Biochemist: The target is the tautomerase PptA from Gammaproteobacteria.

Target sequence: MPHISIKHFPAELTQQERKDLSDVISSSIQSALQCSEDVISISMEEVAPESWTADVYQPEIAAKRQYLIKQPNY

Starting nanobody, numbered sequentially: EVQLVESGGGLVQPGRSLTLSCAASGFTVSTNWMGWYRQAPGKQRELVAAIFGGRTSYADSVKGRFTISRDNAKNSIYLQMNSLRPEDTALYYCAAFVFSEPETFYWGQGTQVTVSS

Co-folded model of the target and the binder:
């Protein structure tokens, strides 16, 4: 039942680029958690850059540092 | 101190072209998110074009007409505006998200673009 939530600055990806990304992430999660691809969900959502600190950085990075497996350099 | 200084605005006729410039100081444009916003009278400020890493993005209303570019040697970004229309009339702002310094999002002062016959 893994769910991966991707939040990012505005960027245009083609349908093929989204599929390629989804395939790589799904495969990695499947290997790490030993789960079926069928139970994996991935969402991808644009966030306005002027809202990043309030909507993403504070609530999901700074406040949840203990859960980060990869930290940003900021 | 982070500064963004826009230039190149003015009065132009419909169908003509204009290039906006934004000189950045206090951070490196090549490693941060940069964008152009605009605000027409009575409207909300909207993102027009952005550049980050190897990717650009554009508002639907300007695709094919506007091009954002970056000159790392001059630490500057540009907005090439072609086929200008009266509805492009607005105050244009350079903006940056700076990942490595205390305040993360910065605005320039703005440069006025007016498209009118």
């Amino acid at each position: 039942m893994p769910h991966i939530s991707i939040k990012h600055f505005p960027a245009e990806l083609t349908q093929q680029e989204r599929k390629d990304l989804s395939d790589v992430i799904s495969s990695s999660i499947q290997s790490a958690l030993q789960c079926s691809e069928d139970v994996i969900s991935i969402s991808m959502e644009e966030v306005a850059p002027e809202s990043w600190t309030a909507d993403v950085y504070q609530p999901e990075i700074a406040a949840k540092r203990q859960y980060l497996i990869k930290q940003p350099n900021y | 101190e982070v500064q963004l200084v826009e230039s190149g605005g003015g009065l132009v006729q419909p169908g003509r072209s204009l290039t906006l410039s934004c000189a950045a100081s206090g951070f490196t444009v090549s490693t941060n998110w940069m964008g152009w916003y605009r605000q027409a009278p009575g409207k909300q400020r909207e993102l027009v074009a952005a550049i980050f890493g190897g990717r650009t993005s554009y508002a639907d209303s300007v695709k094919g007409r506007f091009t954002i570019s970056r000159d790392n040697a001059k630490n500057s970004i540009y907005l090439q505006m072609n086929s200008l229309r009266p509805e492009d009339t607005a105050l244009y702002y350079c903006a940056a998200f700076v990942f490595s310094e205390p305040e993360t999002f910065y605005w320039g002062q703005g440069t006025q673009v007016t498209v009118s016959s």

Structural biologist: All structures and effects on binding here are computed predictions, not measurements.

Biochemist: With the starting nanobody as the template, what do R55S in CDR2 and F99I in CDR3 do?

Structural biologist: Their predicted effect is negative. The binder's Arg55 forms a salt bridge with target Glu17 and a hydrogen bond to the Glu12 backbone, while its Phe99 rests against target Phe9 and Tyr74. Serine lacks the charge and isoleucine the ring, so either could matter, but the variant has no reliable placement.

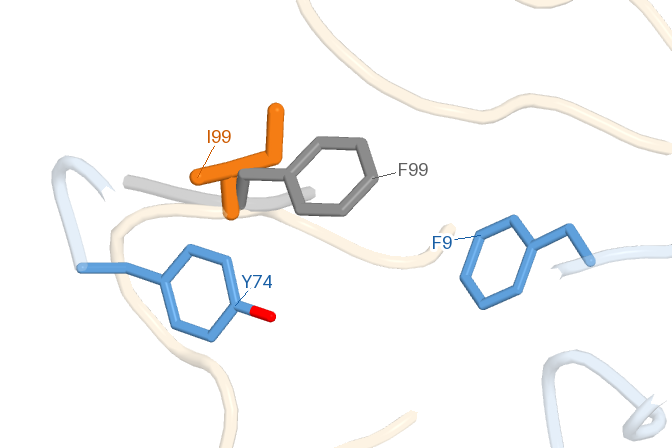
F99I beside target Phe9 and Tyr74, with the old side chain gray, the new one orange and target residues blue. In every panel, a dashed line is a polar contact in that particular model; the text follows the consensus of the predictions, so the two can differ.

Biochemist: What about R55H alone?

Structural biologist: The effect is strongly negative, and the prediction no longer settles on a binding position. Histidine is shorter than arginine and mostly uncharged, so it probably cannot hold both the target's Glu12 backbone and Glu17.

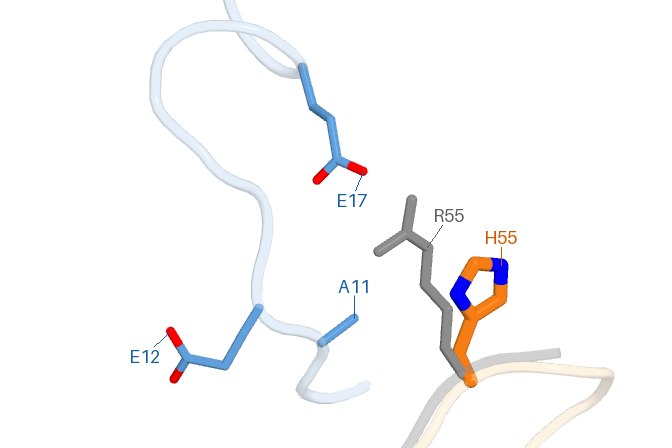
R55H overlaid on the template's pose, near target Ala11, Glu12 and Glu17.

Biochemist: How does W33M in CDR1 fare with S57L in CDR2?

Structural biologist: This pair has a strongly negative predicted effect. In the template, Trp33 lies against target Phe9 and Pro49, whereas Ser57 only grazes target Pro10. Flexible methionine may replace a broad ring poorly, though the new contacts are uncertain and leucine could share the blame.

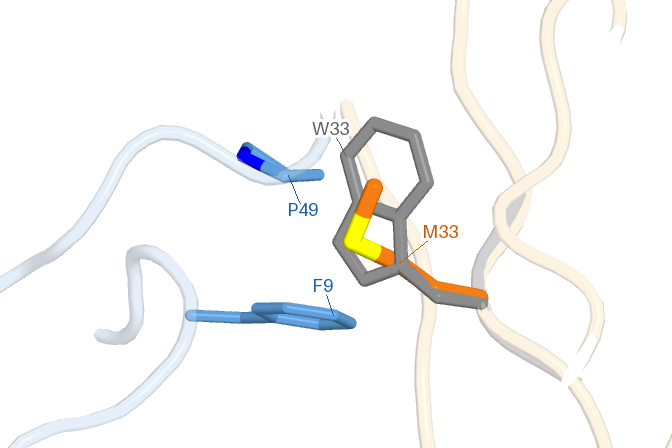
W33M overlaid on the template's pose, beside target Phe9 and Pro49.

Biochemist: And S57I with F97L in CDR3?

Structural biologist: The prediction is negative. The binder's Phe97 meets two target rings, Phe9 and Trp52. Leucine remains hydrophobic but may fit between them less well. Without a dependable model of this complex, I cannot separate that from the isoleucine's effect.

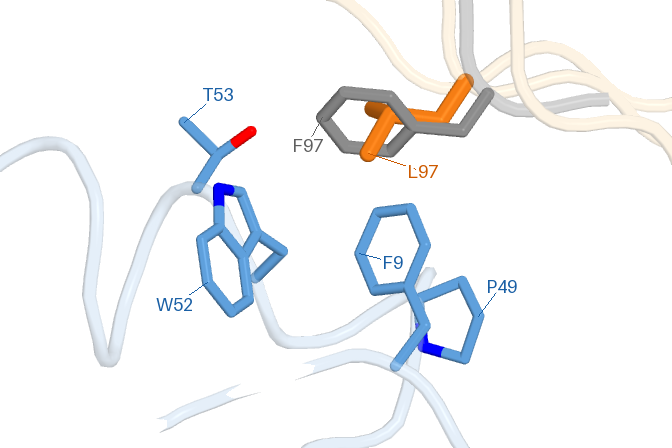
F97L among target Phe9, Pro49, Trp52 and Thr53.

Biochemist: What happens with F97Y and F105Y, both in CDR3?

Structural biologist: They come out negative. The template's Phe105 lies against target Pro49 and Glu50, and its Phe97 against the aromatic pair. Each tyrosine adds a hydroxyl, which may be costly to bury without a partner, but where the new rings sit is unresolved.

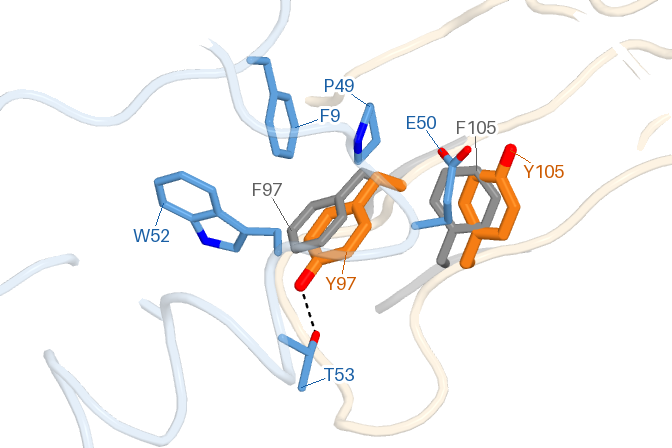
F97Y and F105Y with target Phe9, Pro49, Glu50, Trp52 and Thr53.

Biochemist: Suppose F97L comes with S57T.

Structural biologist: Then the predicted effect is strongly negative. The binder again loses the ring facing target Phe9 and Trp52, and cannot be placed with confidence. Threonine at 57 fares worse than isoleucine did alongside the same leucine, a difference the contacts do not explain.

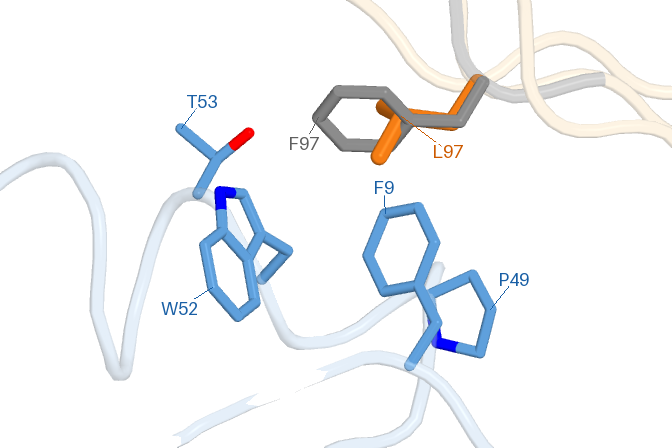
F97L near target Phe9, Pro49, Trp52 and Thr53.

Biochemist: What do R55N and F105I give?

Structural biologist: A strongly negative prediction, with no trustworthy binding position. Asparagine cannot reproduce the salt bridge to target Glu17, and isoleucine offers no flat face to target Pro49 and Glu50. Either loss could be responsible.

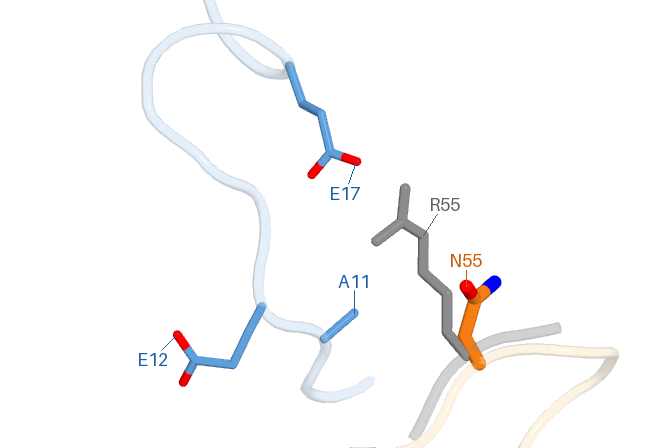
R55N overlaid on the template's pose, near target Ala11, Glu12 and Glu17.

Biochemist: How about S57W alone?

Structural biologist: Its predicted effect is positive, and this variant becomes the template. Where serine hardly reached target Pro10, tryptophan spreads across Pro10, Ala11 and Glu12. The neighbouring binder residue, Tyr58, also gains a backbone hydrogen bond to Glu12. The large ring seems to cover loop surface that serine left unused.

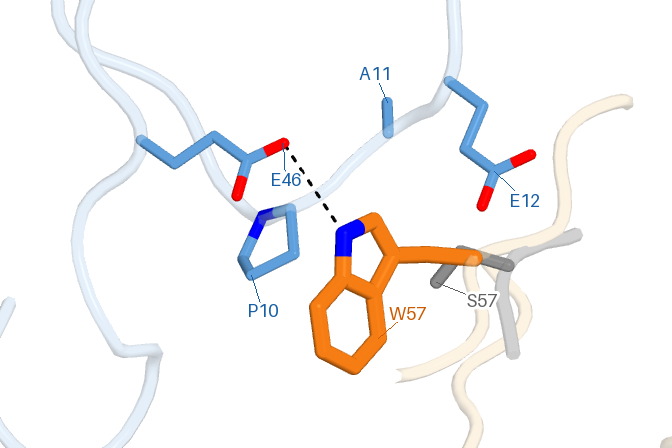
S57W with target Pro10, Ala11, Glu12 and Glu46.

Biochemist: What follows from F52Y in CDR2 with F105W?

Structural biologist: The outcome is strongly negative. The binder's Phe52 contacts target Phe9, and its Phe105 contacts target Pro49 and Glu50. An added hydroxyl or a wider ring may not fit these spots, although the model is too uncertain to show a clash.

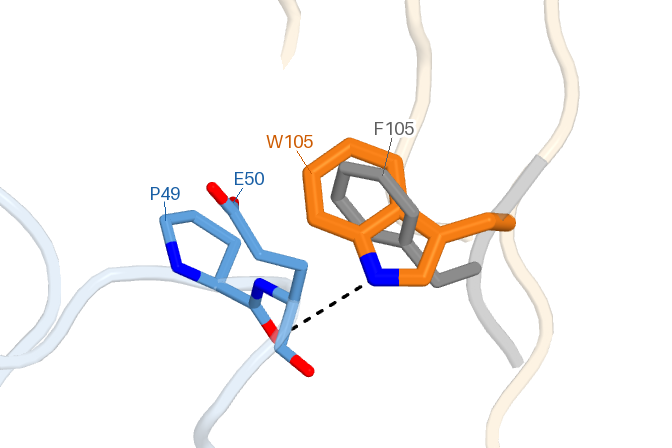
F105W beside target Pro49 and Glu50.

Biochemist: And W57R together with F105K?

Structural biologist: That is strongly negative in the prediction. Flexible, charged chains replace the rings on the target's Pro10 loop and its Pro49 patch. Lysine might seem suited to target Glu50, but no convincing complex emerges to support that pairing, and neither edit is isolated.

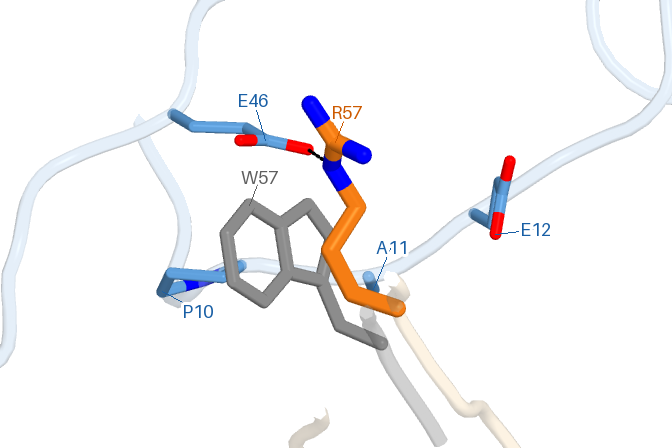
W57R near target Pro10, Ala11, Glu12 and Glu46.

Biochemist: Where do Y58R in CDR2 and F99Y lead?

Structural biologist: The predicted effect is about neutral, so the template stays. Binder residue 58 bonds to target Glu12 through its backbone, which arginine does too, and Tyr99 leans on target Tyr74 as phenylalanine did. Elsewhere, the binder's Arg55 gains contact with target Ala11, while its Lys63 loses a salt bridge to Glu12. Preserving the contacts at both edited sites probably explains the tolerance.

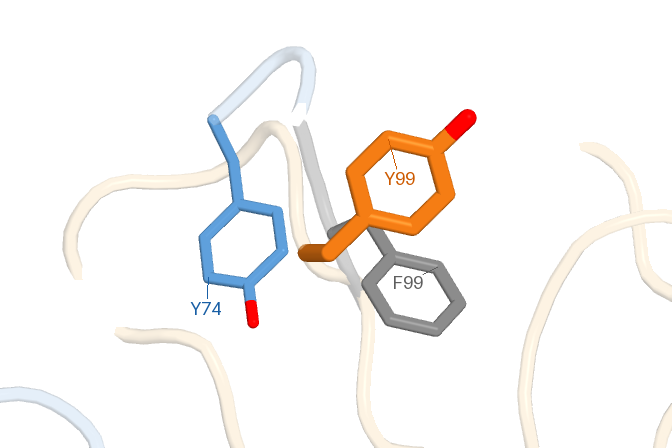
F99Y beside target Tyr74.

Biochemist: What about R55S with W57S?

Structural biologist: Together they have a strongly negative predicted effect, and the binder's position becomes uncertain. CDR2 gives up both the arginine reaching target Glu17 and the ring covering Pro10 to Glu12. Two serines are presumably too short to hold that stretch.

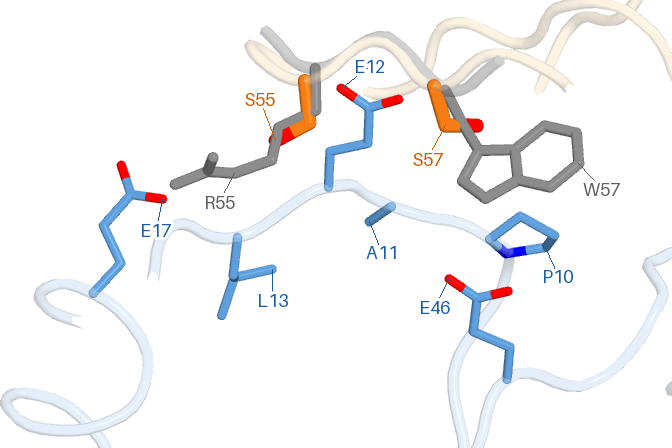
W57S and R55S with target Pro10, Ala11, Glu12 and Glu17.

Biochemist: How does W57R fare with E103P in CDR3?

Structural biologist: The predicted effect is positive, and both edits enter the template. Arg57 keeps contact with target Pro10 and Glu12 and adds salt bridges to Glu12 and Glu46. Glu103 had no stable partner, whereas Pro103 nestles against the target's Tyr57 and Tyr74 and makes a backbone hydrogen bond to its Thr53. These gains apparently outweigh losing the binder's Phe52 contact with Phe9 and its Tyr58 bond to Glu12. Neither edit can take sole credit, but Arg57 is evidently acceptable in this company.

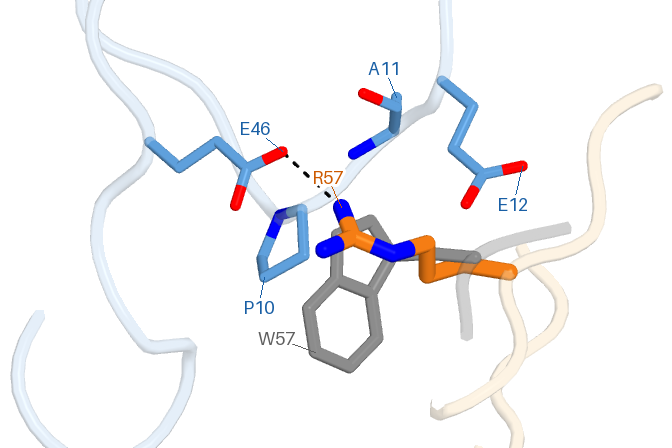
W57R among target Pro10, Ala11, Glu12 and Glu46.

Biochemist: What do R57Y and, in CDR3, E101R do?

Structural biologist: They give a positive prediction, making this the new template. The binder's Tyr57 gives up arginine's salt bridges but covers target Pro10, Ala11 and Glu12, as tryptophan did. At 101, glutamate's hydrogen bond to the target's own Tyr57 is gone, and arginine instead bonds to the target's Asn73 backbone and lies along Tyr74. Its long chain and hydrogen-donating tip seem suited to that double role. The binder's Phe97 loses contact with target Pro49, and its Phe99 with target Phe9. How the two edits share the net gain is unknown.

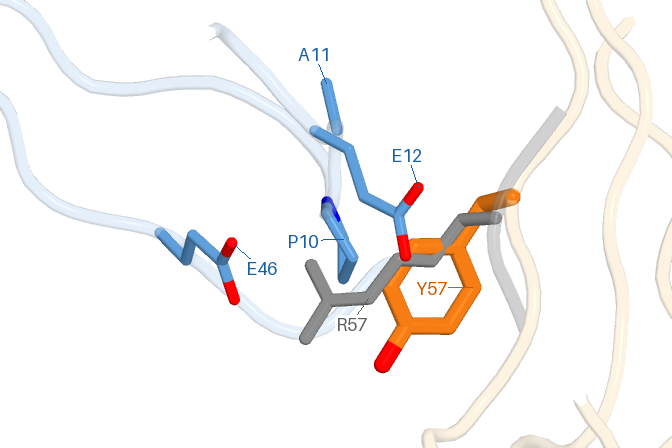
R57Y with target Pro10, Ala11, Glu12 and Glu46.

Biochemist: And F99L with R101F?

Structural biologist: Here the predicted effect is negative. Both new residues still touch target Tyr74, and the binder's Pro102 gains contact with target Tyr57. However, phenylalanine cannot supply arginine's hydrogen bond to the Asn73 backbone. That loss, or the missing ring at 99, may account for the decline.

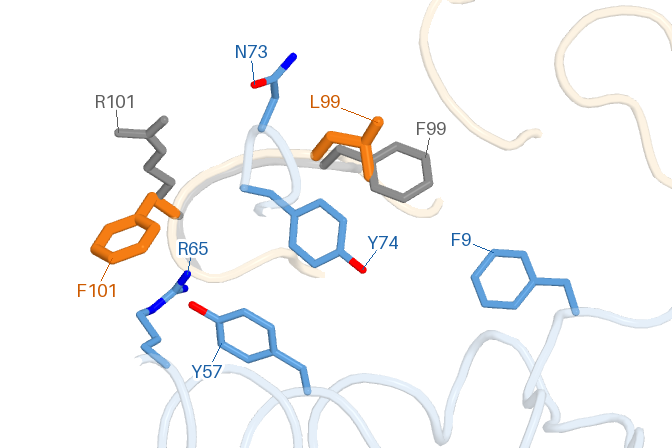
R101F and F99L near target Phe9, Tyr57, Asn73 and Tyr74.

Biochemist: What does Y57S do alone?

Structural biologist: It has a negative predicted effect, so the template keeps tyrosine. Coverage of target Pro10, Ala11 and Glu12 shrinks to a light brush with Pro10, and the binder's framework Leu47 also loses Pro10. Its Phe97 regains target Pro49, apparently too little to compensate. This mirrors S57W and supports a large side chain here.

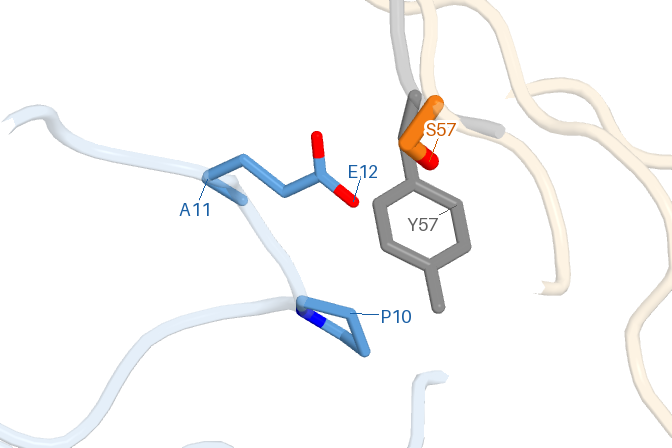
Y57S beside target Pro10, Ala11 and Glu12.

Biochemist: Which design is best overall?

Structural biologist: The one carrying S57Y, E101R and E103P relative to the start. Their combined predicted effect is strongly positive, and the interface is modelled with confidence.

Its sequence: EVQLVESGGGLVQPGRSLTLSCAASGFTVSTNWMGWYRQAPGKQRELVAAIFGGRTYYADSVKGRFTISRDNAKNSIYLQMNSLRPEDTALYYCAAFVFSRPPTFYWGQGTQVTVSS

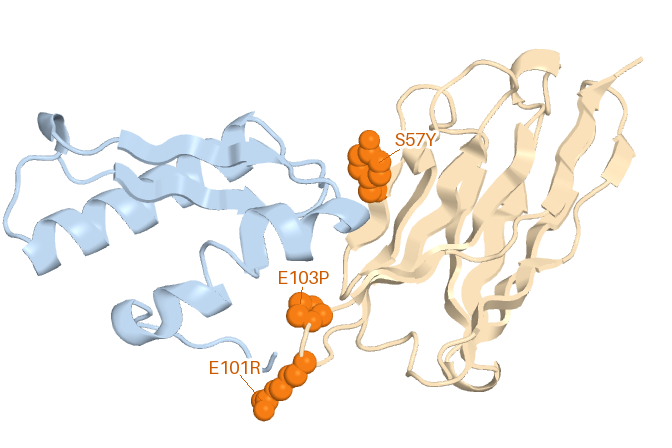
The whole final complex, with the target pale blue, the binder pale orange and side chains that differ from the start as orange spheres.

Biochemist: So what does this target want from a binder?

Structural biologist: The predictions favor aromatic packing around the target's Phe9, Pro49, Glu50 and Trp52, supplied by the binder's Trp33, Phe97 and Phe105. The framework helps: Tyr37 and Trp107 meet target Glu50, Leu47 meets target Pro10, and Lys63 pairs with target Glu12.

In CDR2, they favor arginine at 55, long and charged enough to span the target's Glu12 backbone and Glu17, and a large residue such as tyrosine or tryptophan at 57 to cover the Pro10 loop. In CDR3, the favored design gathers Phe99, Arg101 and Pro103 around target Tyr74, with hydrogen bonds to target Asn73 and Thr53. Tyrosine also appears tolerated at 99.

The predictions argue against shortening Arg55 or leaving serine at 57. They also discourage removing the ring at 99 or replacing Trp33, Phe52, Phe97 or Phe105, the last three even with other aromatics, though those warnings rest on paired edits.